# A minibinder against a Marivita DUF6455 protein

The target was a DUF6455 domain-containing protein from Marivita.

Target sequence: MSYDSKREAHTQLVLGMADRQGLDLQEMVLRAEISEEQFELAVDRCMGCTQPDACKCLLDSAGPALELPEYCRNGDMFGALKPK

Starting binder: SVEDLLSKDVRRVFRKNVREARRVARKYGKEREFEDFLERSIAFLRYQVRTGASDRDLIKFLRKMGRYAIREAKKN

Folding the sequences together gives this model.
């Protein structure tokens, strides 16, 4: 259960942080702008993060717009997906 | 089926959105396209369930799926 629980938590972090960057990853998969595999890789990268508790705290307490933390392993992906 | 993996509330949202999107797709002669889209969408839904997406996130996804399918069916 601990691995499944960790992956579940990181999936929520990926979706939540993307949302705060203005990115609706679920919609992007539906539109084929990213693949399911790319989404899986984003979760895998997030599971390698050393600061998930700090990330969760930001998502829980910050307003709807939030600057991406420098430690986020999905920074390159989020940056590539953002419109200007 | 994917419905066996869903909570009661999420299953209700799934059925509602699929039924409405199918009805619209049939009305506009796009049922085959809808069923292909639905099959792919279910694959991603199953992935989200198995990787622990919350009911709230699943419901958001299902509503997006329904709206997108209806929008696509109405395009020429």
């Amino acid at each position: 259960m601990s691995y499944d629980s960790k992956r579940e938590a990181h999936t929520q972090l990926v979706l939540g942080m993307a949302d705060r960057q203005g990115l609706d990853l679920q919609e992007m998969v539906l539109r084929a702008e990213i693949s399911e595999e790319q989404f899986e890789l984003a979760v895998d990268r997030c599971m390698g993060c050393t600061q998930p508790d700090a990330c969760k705290c930001l998502l829980d307490s910050a307003g709807p717009a939030l600057e991406l933390p420098e430690y986020c392993r999905n920074g390159d992906m989020f940056g590539a997906l953002k419109p200007k | 089926s994917v419905e066996d993996l869903l909570s009661k509330d999420v299953r209700r949202v799934f059925r509602k959105n699929v039924r409405e999107a199918r009805r619209v797709a049939r009305k506009y002669g796009k049922e085959r396209e809808f069923e292909d889209f639905l099959e792919r969408s279910i694959a991603f839904l199953r992935y989200q369930v198995r990787t622990g997406a919350s009911d709230r996130d699943l419901i958001k996804f299902l509503r997006k799926m329904g709206r997108y399918a209806i929008r696509e069916a109405k395009k020429n």

All structures and outcomes described here were predicted by computation, and none was verified by experiment.

## Polar contacts and the loop between helices 2 and 3

The first variant carried K64H in binder helix 3, where the lysine formed a salt bridge with target D24 and a hydrogen bond with target Q26. The calculation disfavored it relative to the starting design, which remained the incumbent. The histidine could not be placed reliably, but being shorter and mostly uncharged, it was probably a poor partner for the aspartate.

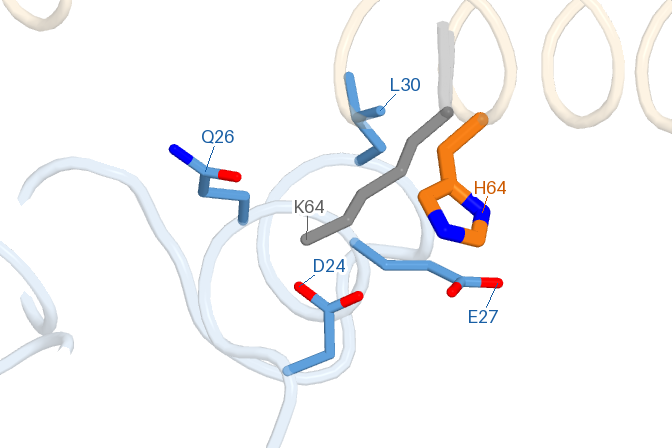
K64H, with the old side chain in gray, the new one in orange, and target D24, Q26, E27 and L30 in blue. Throughout, dashed lines are the polar contacts of just the one model drawn; some don't hold up in repeat predictions, and the text doesn't count them.

In helix 2, Y47F removed the hydroxyl from a tyrosine that hydrogen-bonded to target R7 and lay against target E36, F39 and E40. This was predicted to diminish binding. The resulting geometry was uncertain, though loss of the bond to R7 was a plausible cause.

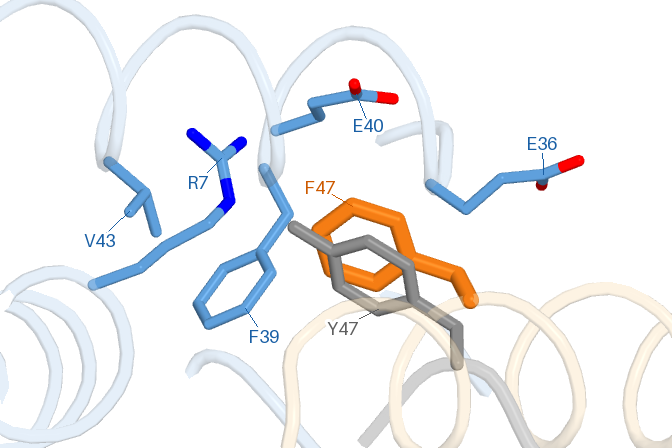
Y47F among target R7, E36, F39, E40 and V43.

G52H added a side chain in the loop after helix 2, where the glycine only grazed target E8. The variant came out about level with the incumbent and was set aside. The model gave no dependable arrangement from which to explain this.

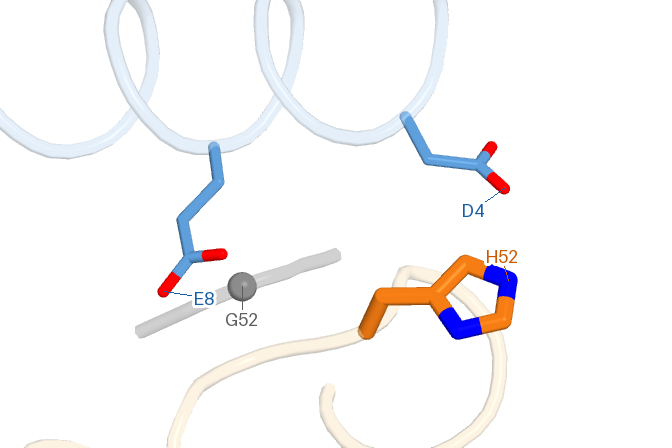
G52H with target D4 and E8.

## Along helix 2

F44L exchanged an aromatic ring for a smaller aliphatic group at a position touching target Q26, V29, E36 and F39. Predicted binding was essentially unchanged, and the incumbent kept its phenylalanine. The leucine's placement was too uncertain to interpret.

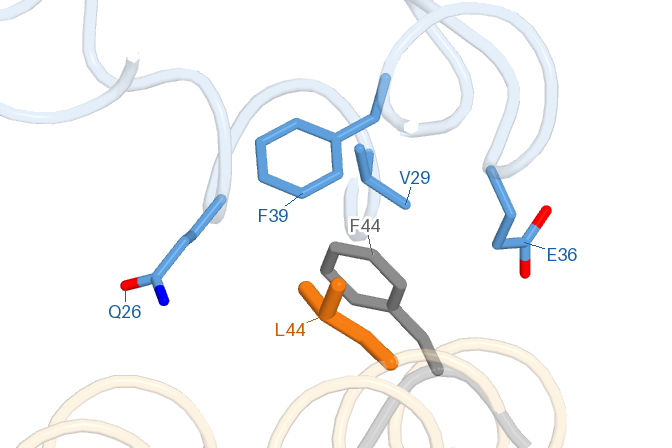
F44L with target Q26, V29, E36 and F39.

One residue earlier, A43Y put a large ring where alanine made only marginal contact with target E36. The calculation showed no preference, so alanine stayed. The tyrosine rested against E36, but covering more of a flexible, charged side chain apparently brought little.

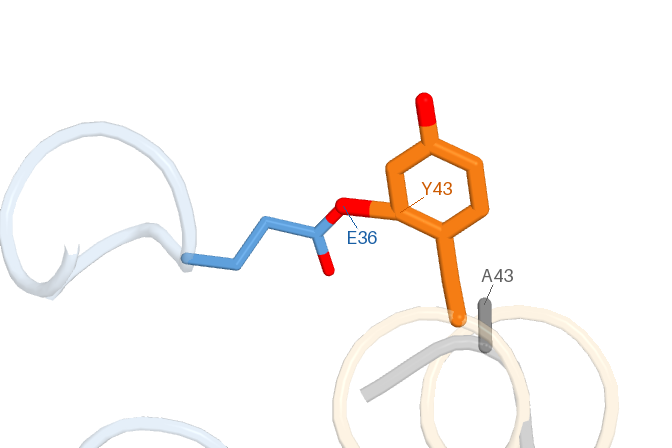
A43Y beside target E36.

F37I replaced a phenylalanine that leaned on target L30. The variant outperformed the starting design in silico and became the incumbent. The isoleucine itself had no persistent contact with the target. However, binder R40 gained a hydrogen bond to the backbone of target L30 and a contact with target A32, while binder K64 settled against target Q26 and binder Q48 lost its hydrogen bond to that residue. Removing the ring may have let neighboring side chains fit the target more closely.

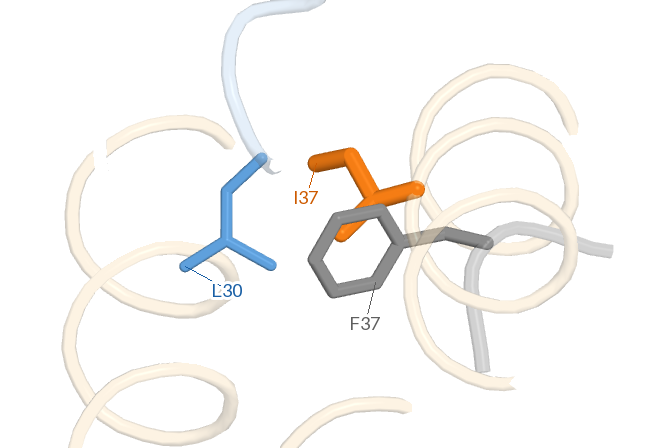
F37I with target L30.

At the end of helix 2, T51A trimmed a threonine that sat against target R7. The calculation favored this by a large margin, and it joined F37I in the incumbent. The alanine kept the R7 contact and formed a main-chain hydrogen bond with the backbone of target E8, while binder Y47 also came to lie against R7. The branched threonine had probably held the two backbones apart, and alanine's greater preference for helices may have helped too.

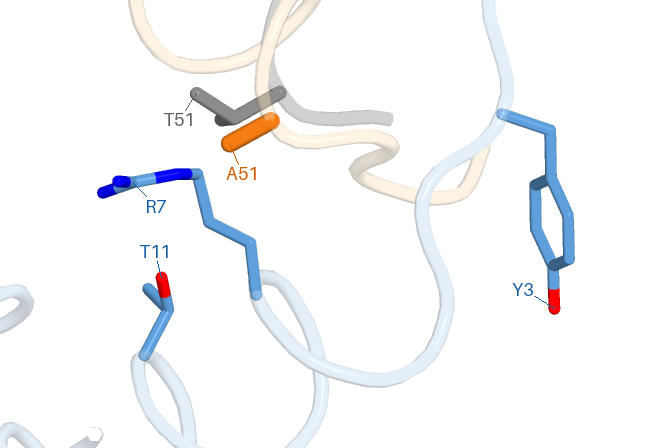
T51A with target Y3, R7 and T11.

Y47I replaced the tyrosine, which now touched target R7, E36, F39 and E40 and still hydrogen-bonded to R7. The substitution was predicted to destabilize the complex and was dropped. Isoleucine reached only the two glutamates, and a new contact between binder A43 and target E36 did not compensate. Together with Y47F, this suggested that the site needed the full reach of a ring tipped with a hydroxyl.

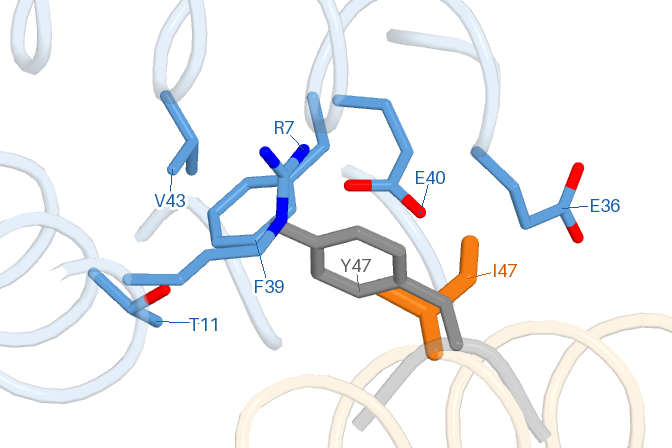
Y47I among target R7, T11, E36, F39, E40 and V43.

F44L was then tried in the incumbent carrying F37I and T51A, where the phenylalanine still met target Q26, V29, E36 and F39. This time it was predicted to boost binding, and it was carried forward. Leucine kept the same partners. Binder A43 gained contact with target E36, binder Y47 traded target E36 for V43, and the backbone of binder A53 hydrogen-bonded to target E8, although binder K64 lost its packing against target Q26 and L30. The smaller hydrophobic group may have let the helix seat better, a benefit that seemed to depend on the earlier substitutions.

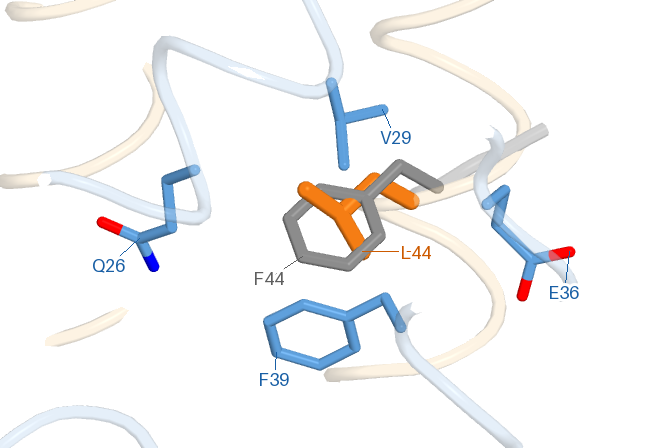
F44L amid target Q26, V29, E36 and F39.

## The face formed by helices 2 and 3

Q48L made a helix 2 position nonpolar where, in this incumbent, glutamine again hydrogen-bonded to target Q26. It was neither favored nor disfavored by the calculation, and was not retained. Leucine only brushed target T11, Q26 and F39, while binder K64 exchanged its hydrogen bond to Q26 for packing against target Q26 and E27. The glutamine's bond appeared dispensable, perhaps because water could satisfy the same groups.

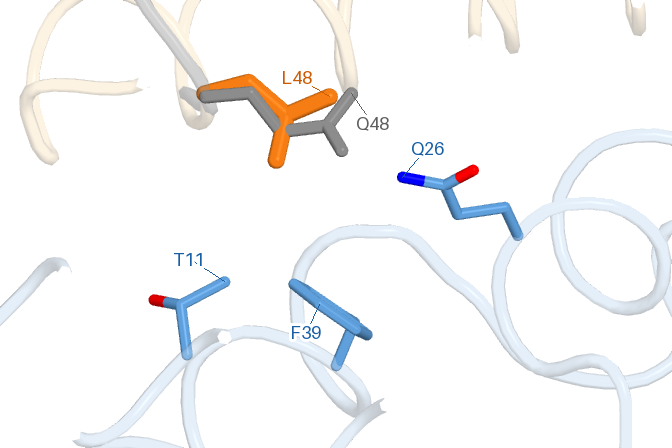
Q48L with target T11, Q26 and F39.

In helix 3, M65V shortened a side chain resting on target L30. The variant roughly matched the incumbent in silico, and methionine stayed. Valine still reached L30, although binder F61 no longer did, and the bond from binder A53 to target E8 disappeared. Either hydrophobic residue seemed adequate here.

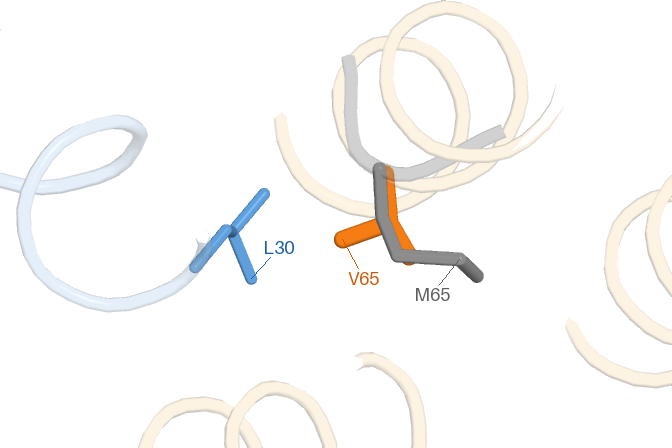
M65V beside target L30.

A51S added a hydroxyl to the alanine that touched target R7 and bonded to the backbone of target E8. The predicted stability of the complex hardly moved, leaving the incumbent in place. Serine preserved both interactions, though binder A53 lost its bond to E8. Since serine and threonine both carry a hydroxyl, threonine's drawback was more likely its branched bulk than its polarity.

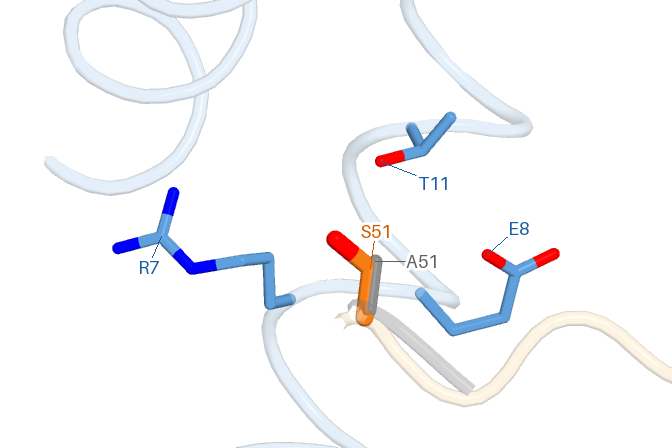
A51S with target R7, E8 and T11.

L44N put a polar amide of similar size in place of the leucine lying among target Q26, V29, E36 and F39. It underperformed in silico, so leucine was kept. Of those partners, asparagine retained only E36, to which it also hydrogen-bonded. Binder Y47 switched its hydrogen bond from target R7 to T11, and binder Q48 and A53 lost theirs. Binder R50 gained a salt bridge with target E40 and binder K64 pressed against target Q26, but these gains apparently could not make up for the lost hydrophobic contact.

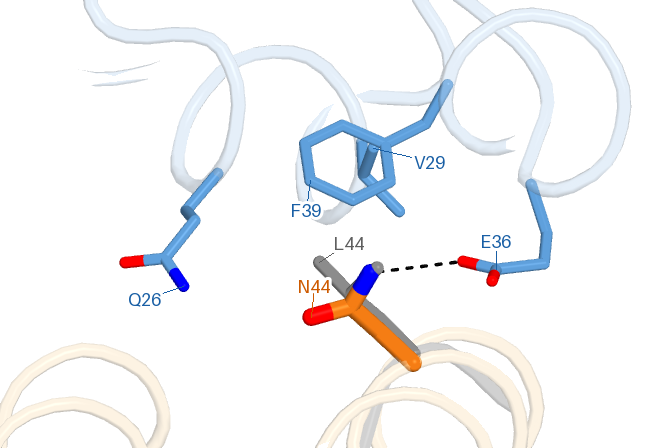
L44N with target Q26, V29, E36 and F39.

## The rim of the interface

R50K exchanged one positive residue for another at a helix 2 position with no lasting target contact. The calculation was indifferent, and the incumbent stood. Lysine skimmed target D4, and the bond from binder A53 to target E8 was lost. The position probably lay too far out for so conservative a change to matter.

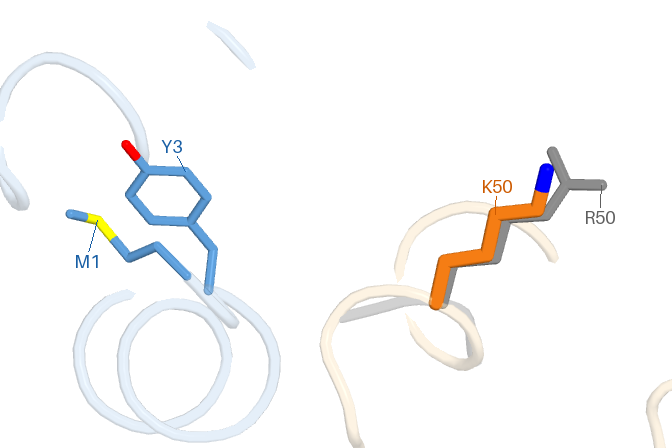
R50K with target M1 and Y3.

Also in helix 2, R40N replaced an arginine that hydrogen-bonded to the backbone of target V29 and L30 and touched target A32. Predicted binding stayed about the same, and arginine was retained. Asparagine made the same backbone bonds and lay against L30 instead of A32, suggesting that donating hydrogen bonds mattered more here than charge.

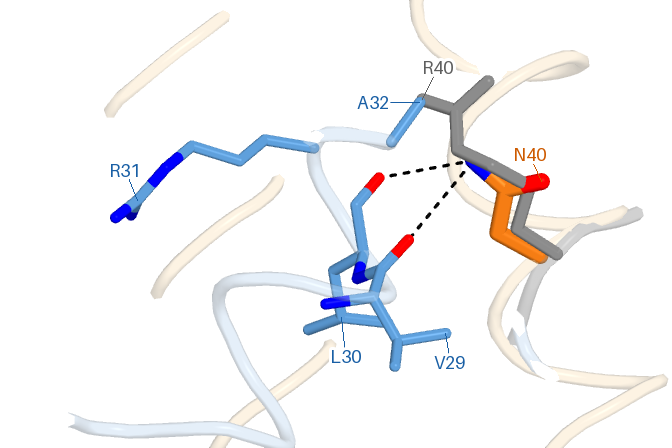
R40N with target V29, L30, R31 and A32.

S54R placed a long, positive side chain in the binder loop, where serine had only a glancing contact with target E8. The variant performed much like the incumbent in silico and was not adopted. Arginine made only faint contact with target M1 and E8, and the absence of a salt bridge may explain why the charge added little.

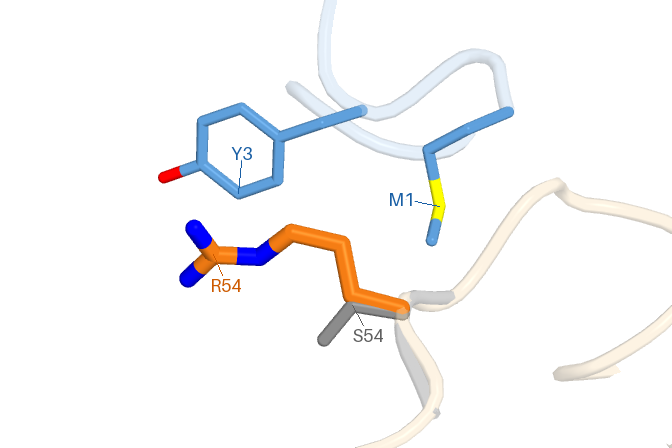
S54R with target M1 and Y3.

## The interface as a whole

The best design combined F37I, F44L and T51A, and the calculation favored it over the start by a wide margin.

Final binder: SVEDLLSKDVRRVFRKNVREARRVARKYGKEREFEDILERSIALLRYQVRAGASDRDLIKFLRKMGRYAIREAKKN

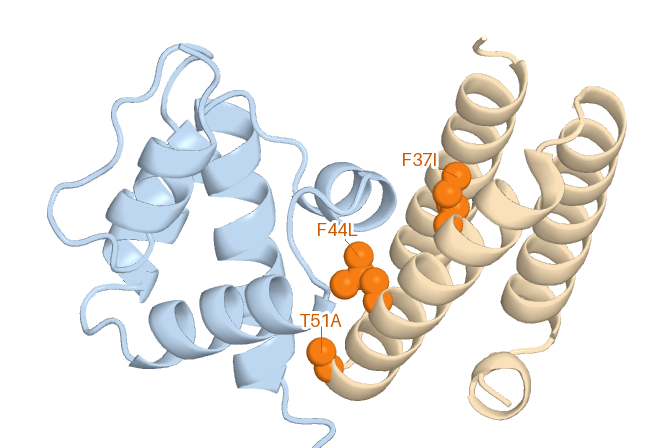
The final complex, with the target in pale blue, the binder in pale orange, and side chains that differ from the start as orange spheres.

Against this target, the predictions favored a helix 2 with tyrosine at position 47, bonded to target R7 and lying across target F39, E40 and V43. They favored a hydrophobic residue at binder position 44, facing target V29 and F39, with leucine preferred once I37 and A51 were present. Binder position 51 called for a small, unbranched residue, alanine or serine, that allowed a backbone bond to target E8. At binder position 37, isoleucine was preferred to phenylalanine, apparently through its effect on neighbors.

On helix 3, the predictions favored lysine over histidine at position 64, opposite target D24 and Q26. Binder F61, M65 and Y68 covered target L30, and binder R71 paired with target E27, although of these only M65 was varied, with valine tolerated. Binder position 40 accepted either arginine or asparagine as a donor to the target backbone.

The choices to avoid, by these calculations, were a polar amide at binder position 44, loss of the tyrosine at 47, branched bulk at 51 and a shorter, mostly neutral residue at 64. Larger side chains at binder positions 43, 52 and 54 offered no predicted advantage.